A nanobody against a cupin protein from Haloferax sulfurifontis

The starting design is a nanobody (VHH) that sets its CDR3 against the strands of a cupin type-2 domain-containing protein from Haloferax sulfurifontis, while CDR1 and CDR2 rest on an adjoining loop.

Target: MVEHAALADLPPVMHASVFETDRPKTVRLRLEAGDEVPAHSHPGFDIVFHVVDGRMELTLDGETHEVAAGELMRFGGDRDISPRAPVDCSAVLVFAPTADD

Starting nanobody: QVQLQESGGGLVQAGGSLRLSCAASGSDIVIFSADWDRQAPGKQRELVATISSGGSTKYADSVKGRFTISRDNAKNTVYLQMNSLKPEDTAVYYCNARIIDRFFALADYWGQGTQVTVSS

This is the structural model for those sequences.
Amino acid sequence: MVEHAALADLPPVMHASVFETDRPKTVRLRLEAGDEVPAHSHPGFDIVFHVVDGRMELTLDGETHEVAAGELMRFGGDRDISPRAPVDCSAVLVFAPTADD
Amino acid sequence: QVQLQESGGGLVQAGGSLRLSCAASGSDIVIFSADWDRQAPGKQRELVATISSGGSTKYADSVKGRFTISRDNAKNTVYLQMNSLKPEDTAVYYCNARIIDRFFALADYWGQGTQVTVSS
Repeated sequence: MVEHAALADLPPVMHASVFETDRPKTVRLRLEAGDEVPAHSHPGFDIVFHVVDGRMELTLDGETHEVAAGELMRFGGDRDISPRAPVDCSAVLVFAPTADD
Repeated sequence: QVQLQESGGGLVQAGGSLRLSCAASGSDIVIFSADWDRQAPGKQRELVATISSGGSTKYADSVKGRFTISRDNAKNTVYLQMNSLKPEDTAVYYCNARIIDRFFALADYWGQGTQVTVSS
């Protein structure tokens, strides 16, 4: 099945599922200036983190990376991640299962 | 399944102190933001204190300078330090938290409440 989505059609809330499928799971994360998500991990996934508006500070296992609109990071889900919003921002996240087939 | 558990309530004399705790349990979850509410017998529930994801706090006028909300993200726990307690502070105190799962999905959870009784 083919799914098609426009980010502009997603509701203006923190979490939105971009597609109905969970393989891969695709999420739009929206944070307001001053928001911080405490460090946590995503076992069983590799993550592509694509900032689409504003900028985010991603702390991965205690090391902070600034990711601006149009930039991406890819990392293993076994890392602790803590996104912080210095400004209003949004990102698209793809959670790719690590199992081979 | 995610659960919030309050603790630290009890009976205390006016002028005393109590510290309430609200611990979140569950796999791969974190507290994004949280509130303490209270409800005295025959009264409406009122917001007592809030703590944002970035650590900013707000308080009801009736508790400013006496109560402090704080959080320990490593323990998934929110606290309410209650000093200079008055009989008017007698209520059931409820923890409410926005909790994020491993896919950044946000959901609201409430604890069962803990009784605080302040005797004169």

Numbering is sequential along each chain, with no antibody scheme applied. The binder's Phe104 sits in a pocket lined by target Leu29, Val37, His40, His42, Pro83, Leu93 and Phe95, and its neighbour Phe103 covers target Lys25, Phe45 and Phe95. Binder Asp28, Val30, Phe32, Ser53 and Asn73 lie along the target loop that runs from Gly34 to Pro43.

Every structure and binding outcome here is predicted, and none is measured. Each variant changes the best nanobody so far, the incumbent, and is judged against it.

1. Val30→Ile/Phe32→Lys changes CDR1, where the valine touches target Pro38 and His40 and the phenylalanine covers target Met14, Asp35 and Val37. The predicted verdict is a large loss. The variant cannot be placed with confidence. Lysine probably makes a poor cover for methionine and valine, though the added bulk at 30 may contribute.

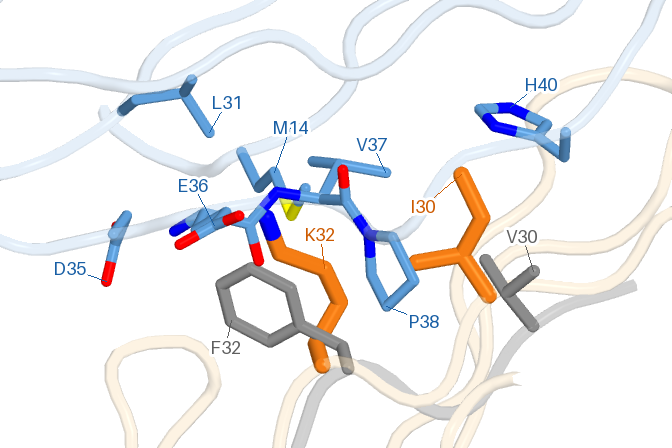
Phe32→Lys/Val30→Ile laid onto the earlier pose near target Met14, Asp35, Val37 and Pro38, with old side chains gray, new ones orange and target residues blue. These views use one predicted model apiece and draw its polar contacts as dashes; the text goes by what most predictions agree on, which may be fewer bonds.

2. Phe104→Val/Leu106→His replaces the ring in the pocket and a leucine resting on target Met14. The computed call is far worse. No reliable binding mode emerges. Valine is presumably too short to reach the pocket walls, but its effect cannot be separated from the histidine's.

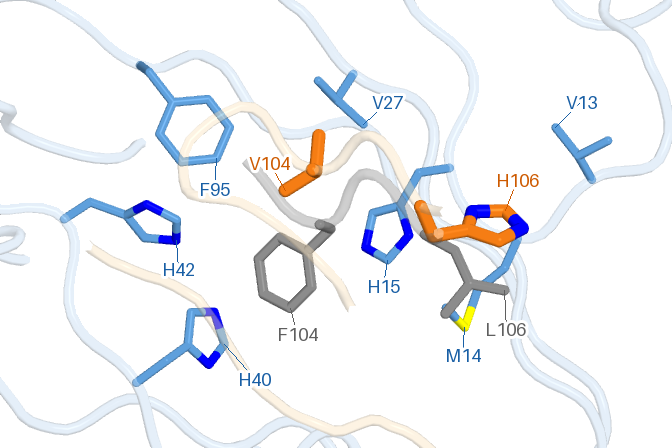
Phe104→Val/Leu106→His with target Met14, His40, His42 and Phe95.

3. Asp28→Asn/Phe32→Gly alters the contact with target Pro43 and removes the ring over target Met14, Asp35 and Val37. The model says this greatly weakens the interface, and it leaves the docking uncertain. Glycine is the likelier cause, since it offers no side chain and can loosen the loop.

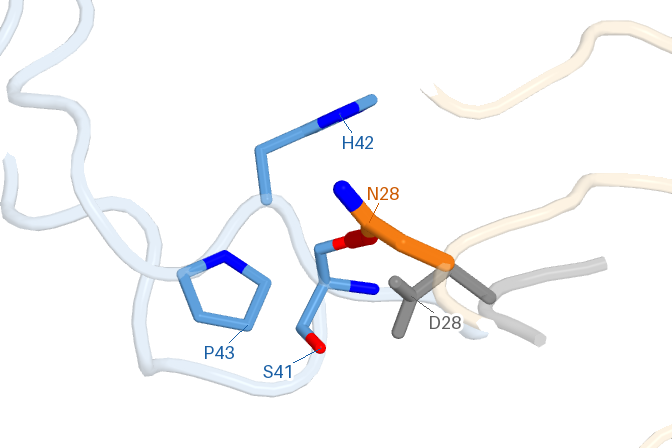
Asp28→Asn beside target Ser41, His42 and Pro43.

4. Ile100→Lys/Ala105→Ser changes two CDR3 residues, the first against target Met14 and Val37, the second against target His15. The verdict is a large predicted loss, with no convincing complex. As in variant 1, a charge arrives beside the target's methionine and valine, where shedding its water may be costly.

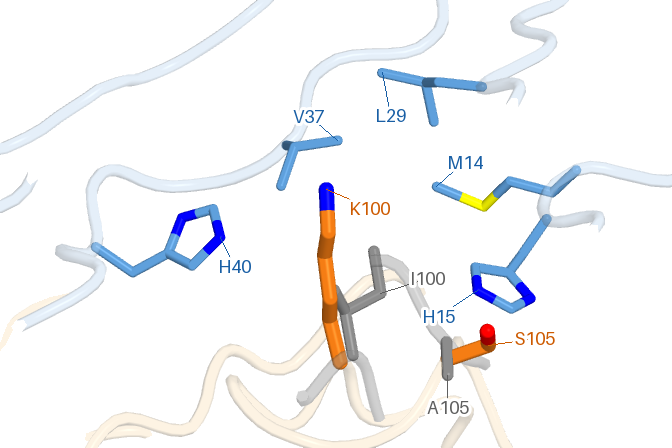
Ile100→Lys/Ala105→Ser laid onto the earlier pose near target Met14, His15 and Val37.

5. Ser53→Phe/Arg102→Ser/Leu106→Ser spans two loops. Ser53 hydrogen-bonds to target Asp35 and the Glu36 backbone, Arg102 bonds to target His42 and the Pro43 backbone, and Leu106 touches target Met14. The prediction comes out far worse, and the nanobody finds no definite seat. Phenylalanine cannot supply the serine's hydroxyl bonds, although any of the three changes could be responsible.

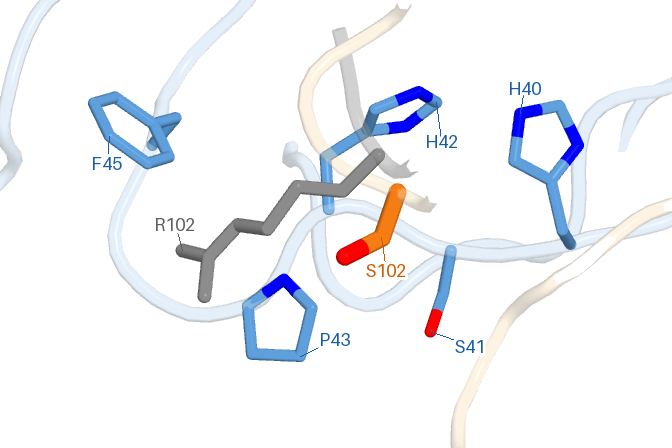
Arg102→Ser laid onto the earlier pose near target His42, Pro43 and Phe45.

6. Val30→Ile/Phe103→Tyr/Phe104→Val changes the valine on target Pro38 and His40, the ring over target Lys25, Phe45 and Phe95, and the pocket ring. The modelled interface is much weaker, with no trustworthy geometry. An underfilled pocket is again plausible, and the tyrosine cannot be judged separately.

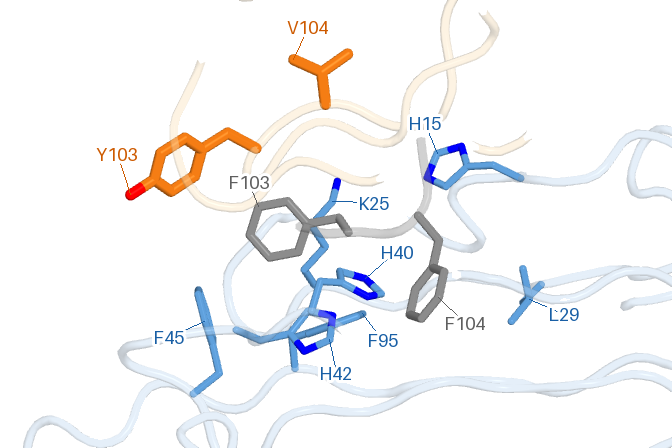
Phe104→Val/Phe103→Tyr laid onto the earlier pose near target Lys25, Leu29, Phe45 and Phe95.

7. Asp101→Gly/Arg102→Asn/Phe104→Val replaces an aspartate that grazes target His40, the arginine bonded to target His42 and Pro43, and the pocket ring. The computed verdict is a heavy loss, and the placement is unresolved. Val104 has now fared badly with three different sets of companions, which suggests that the pocket needs a larger occupant.

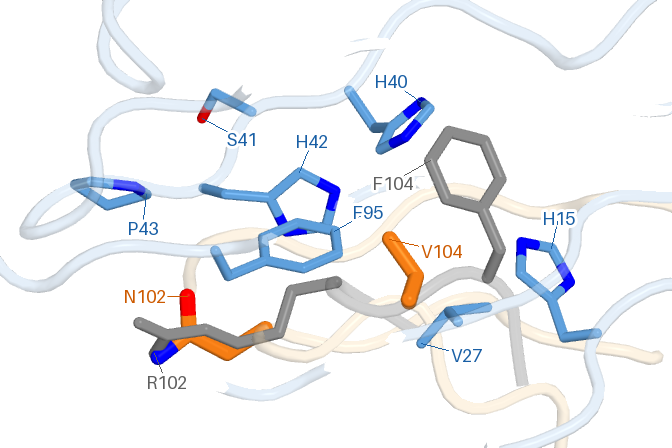
Phe104→Val/Arg102→Asn with target His40, His42, Pro43 and Phe95.

8. Arg102→Gln/Ala105→Glu changes that same arginine and the alanine on target His15. The predicted call is better, and this becomes the incumbent. Gln102 keeps the bond from its backbone to target His42 and lies against that residue, but gives up the bond to Pro43. Glu105 stays on target His15, and binder Asp101 gains a backbone hydrogen bond to target His40. CDR3 may be seated more closely along the target loop, though neither change can take the credit alone.

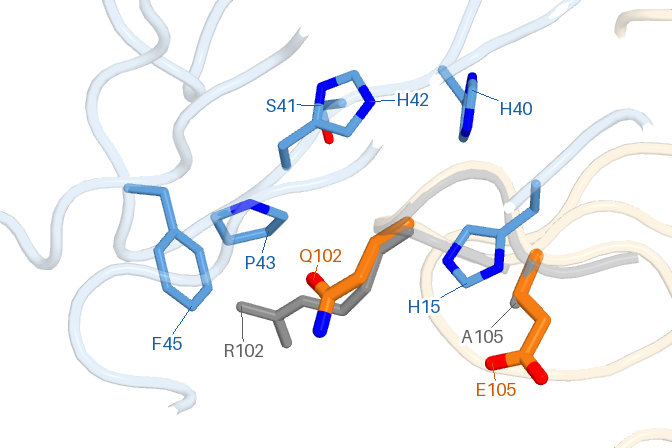
Arg102→Gln/Ala105→Glu with target His15, His40, His42 and Pro43.

9. Asp28→Asn/Ile100→Val neutralizes the residue on target Pro43 and trims the one on target Met14 and Val37. The model says the pair strengthens the interface, so both are carried forward. Asn28 keeps its contact and adds a hydrogen bond to target Ser41, while Val100 retains both partners. The amide, which can donate a bond as aspartate cannot, may account for the gain. It also makes Gly32 the stronger suspect in variant 3.

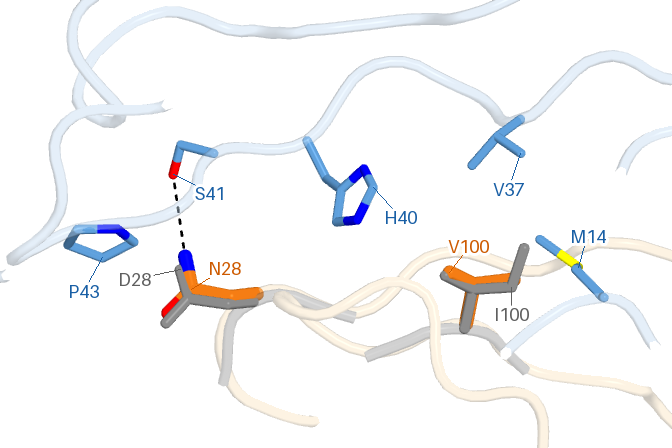
Ile100→Val/Asp28→Asn with target Met14, Val37, Ser41 and Pro43.

10. Phe32→Tyr/Phe103→Val/Leu106→Met changes the ring on target Met14, Asp35 and Val37, the ring on target Lys25, Phe45 and Phe95, and the leucine on target Met14. The predicted verdict is a large loss. Tyr32 bonds to target Asp35 but leaves Met14, while Val103 and Met106 keep the old partners. Binder Glu105 gains a salt bridge to target Lys25, and binder Val100 loses target Val37. The new polar contacts apparently do not repay thinner nonpolar packing.

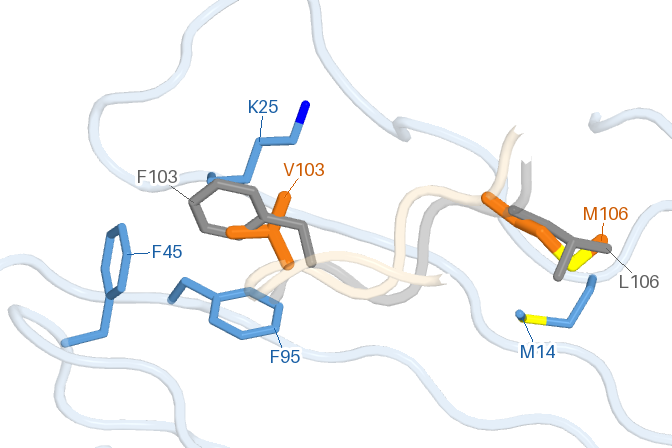
Phe103→Val/Leu106→Met with target Met14, Lys25, Phe45 and Phe95.

11. Ile31→Phe/Ser53→Asp/Phe103→Leu replaces an isoleucine that brushes target Pro38, the serine bonded to target Asp35 and Glu36, and the ring beside the pocket. The computed call is far worse, with no dependable pose. Aspartate facing two target acids is probably repelled, and leucine may fit the aromatic patch less well.

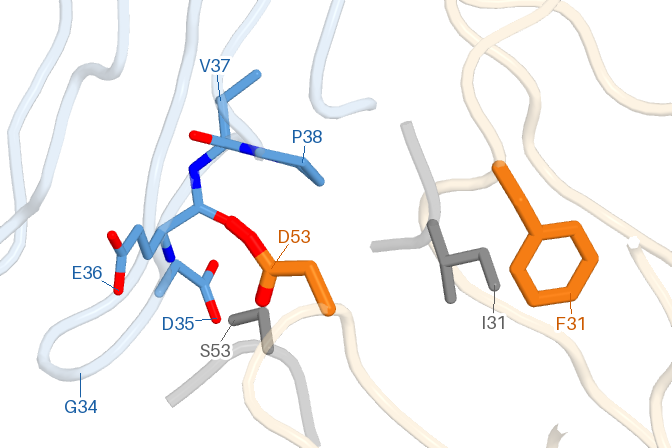
Ser53→Asp/Ile31→Phe with target Asp35, Glu36 and Pro38.

12. Asn28→Ile/Phe103→Trp changes the amide at target Ser41 and Pro43 and enlarges the ring on target Lys25, Phe45 and Phe95. The model has the interface weakening sharply and settles on no clear arrangement. Isoleucine cannot make the amide's bond, and tryptophan may be too broad for this patch.

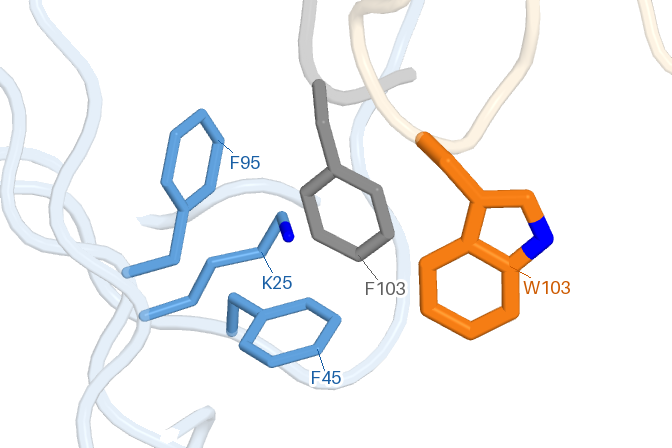
Phe103→Trp laid onto the earlier pose near target Lys25, Phe45 and Phe95.

13. Val100→Leu/Glu105→Lys lengthens the side chain on target Met14 and Val37 and reverses the charge beside target His15. The verdict is a predicted loss. Both new residues keep those contacts, but binder Asn28 loses its bond to target Ser41. The local contacts do not explain the result, though a lysine near target His15 and Lys25 could be electrostatically less welcome.

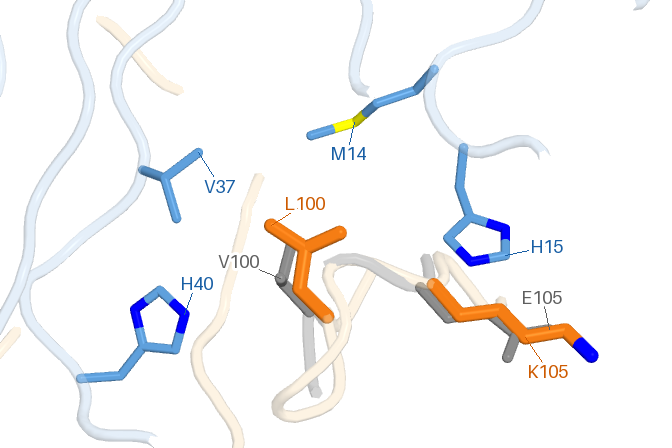
Val100→Leu/Glu105→Lys with target Met14, His15 and Val37.

14. Ser53→Gln/Leu106→Tyr enlarges the serine bonded to target Asp35 and Glu36 and the leucine on target Met14. The modelled call is far worse. Gln53 still bonds to Asp35 but misses the Glu36 backbone. Tyr106 stays on Met14, which binder Phe104 now also touches, and binder Val100 loses target Val37. Glutamine may be too long to make both of serine's bonds.

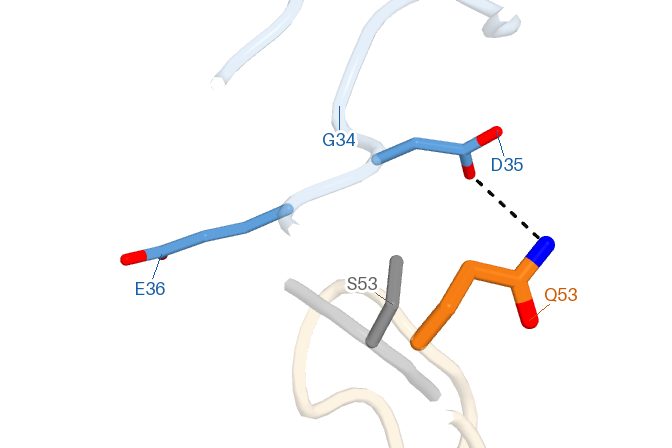
Ser53→Gln with target Gly34, Asp35 and Glu36.

15. Val100→Asn/Leu106→Phe changes two residues on target Met14, the valine also touching target Val37. The model says this weakens the interface. Phe106 keeps Met14 and reaches target Leu29, but Asn100 only skims target Val37 and His40, and binder Asp101 loses its backbone bond to His40. A polar side chain at 100 probably costs more than the ring recovers.

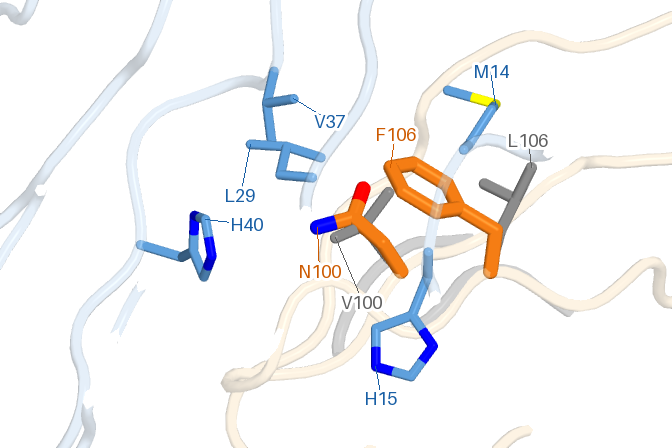
Leu106→Phe/Val100→Asn with target Met14, Leu29, Val37 and His40.

16. Lys58→Asn/Phe104→Tyr/Leu106→Lys changes a CDR2 residue with no lasting target contact, the pocket ring, and the leucine on target Met14. The computed verdict is a gain, and all three pass to the incumbent. Tyr104 hydrogen-bonds to target His40 and keeps the pocket contacts except His42. Lys106 lies on Met14, presumably through its hydrocarbon stem, and Asn58 remains unengaged. Binder Asn28 loses its bond to target Ser41, and binder Val30 and Val100 lose target His40 and Val37 respectively. A ring that both fills the pocket and bonds to its polar wall is the likeliest explanation, though it is not tested alone.

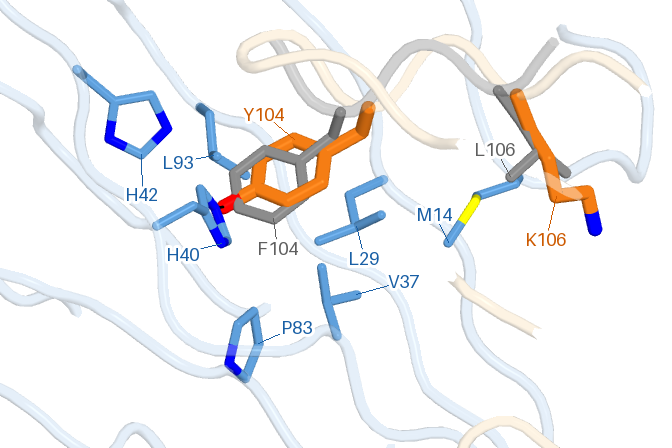
Phe104→Tyr/Leu106→Lys with target Met14, Leu29, His40, Pro83 and Leu93.

17. Val100→Ile/Tyr104→Gln restores the original residue against target Met14 and replaces the pocket tyrosine bonded to target His40. The predicted call is far worse, and no secure pose is found. Since the starting design accommodates Ile100, suspicion falls on glutamine, which can hydrogen-bond but lacks the ring's broad surface.

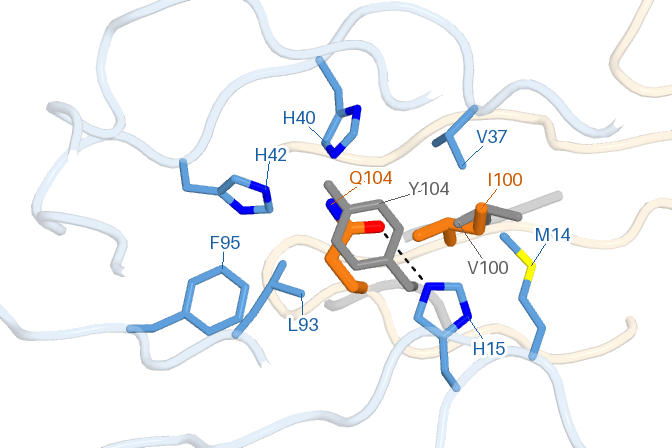
Tyr104→Gln/Val100→Ile with target Met14, His40, Leu93 and Phe95.

18. Ser53→Arg/Phe103→Thr changes the serine at target Asp35 and Glu36 and the ring on target Lys25, Phe45 and Phe95. The model reports a much weaker interface, with the orientation left in doubt. Arginine complements the acids in charge but may not fit, and threonine probably leaves the aromatic patch poorly covered.

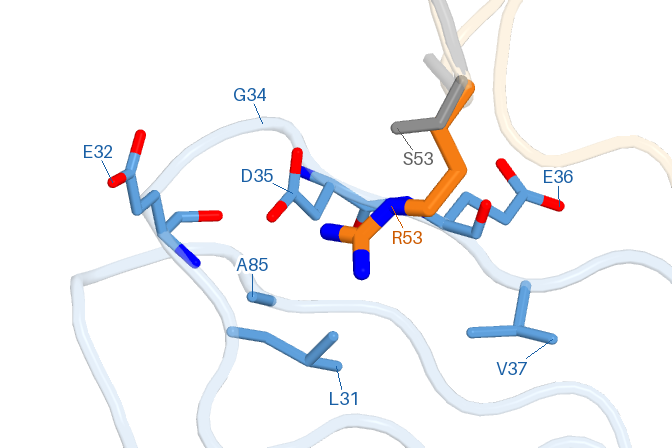
Ser53→Arg laid onto the earlier pose near target Glu32, Asp35 and Glu36.

19. Ser53→Pro/Gln102→Leu replaces the same serine and the glutamine whose backbone bonds to target His42. The predicted verdict is a large loss. Pro53 touches target Glu36 but makes neither of serine's bonds. Leu102 keeps the backbone bond and leans on target His42 and Phe45, while binder Tyr104 trades target Pro83 for His42. The missing hydroxyl at 53 seems the likelier cause.

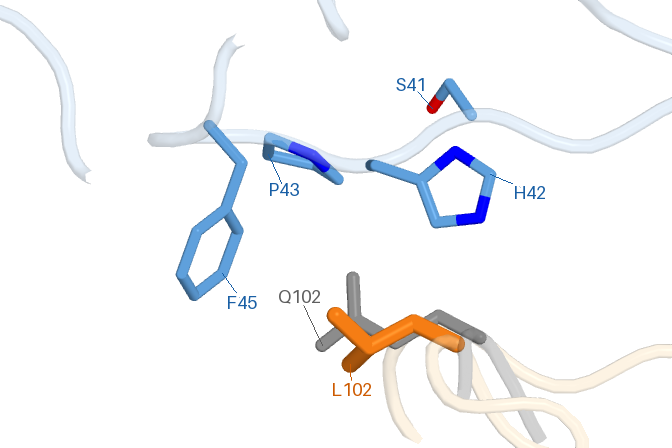
Gln102→Leu with target His42, Pro43 and Phe45.

The best design overall is variant 16, which has a confidently modelled interface and is predicted to be far better than the start. It carries Asp28→Asn/Lys58→Asn/Ile100→Val/Arg102→Gln/Phe104→Tyr/Ala105→Glu/Leu106→Lys.

Final nanobody: QVQLQESGGGLVQAGGSLRLSCAASGSNIVIFSADWDRQAPGKQRELVATISSGGSTNYADSVKGRFTISRDNAKNTVYLQMNSLKPEDTAVYYCNARIVDQFYEKADYWGQGTQVTVSS

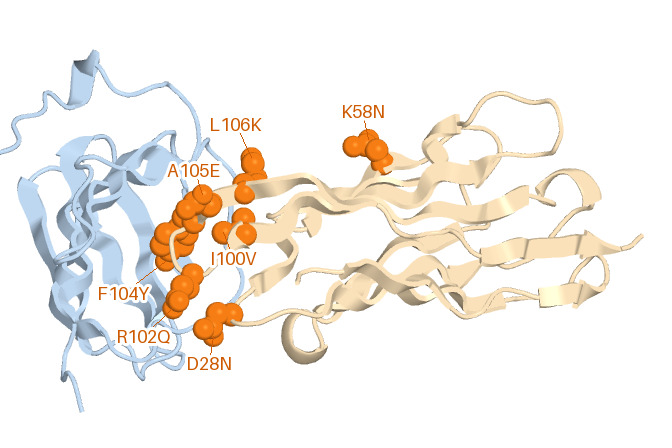
The whole final complex, with the target pale blue, the binder pale orange and side chains that differ from the start as orange spheres.

The predictions favor a binder built around two adjacent CDR3 rings. Position 104 wants an aromatic side chain in the pocket, with tyrosine adding a bond to target His40, and position 103 wants phenylalanine over target Lys25, Phe45 and Phe95. Along the target loop, they favor binder Phe32 over target Met14 and Val37, and a small serine at 53 bonding to both target Asp35 and the Glu36 backbone.

The surrounding binder positions allow more choice. The favored set is a compact nonpolar residue at 100, valine at 30, asparagine at 28, glutamate at 105 and glutamine at 102, where the backbone supplies the bond. Leucine or lysine at 106 can cover target Met14.

Because the changes always come in groups, each preference is an inference. With that caution, the predictions argue against shrinking the rings at 32, 103 or 104, replacing Ser53, putting lysine at 32 or a polar side chain at 100, and trading nonpolar packing at the core for an extra polar contact at the edge.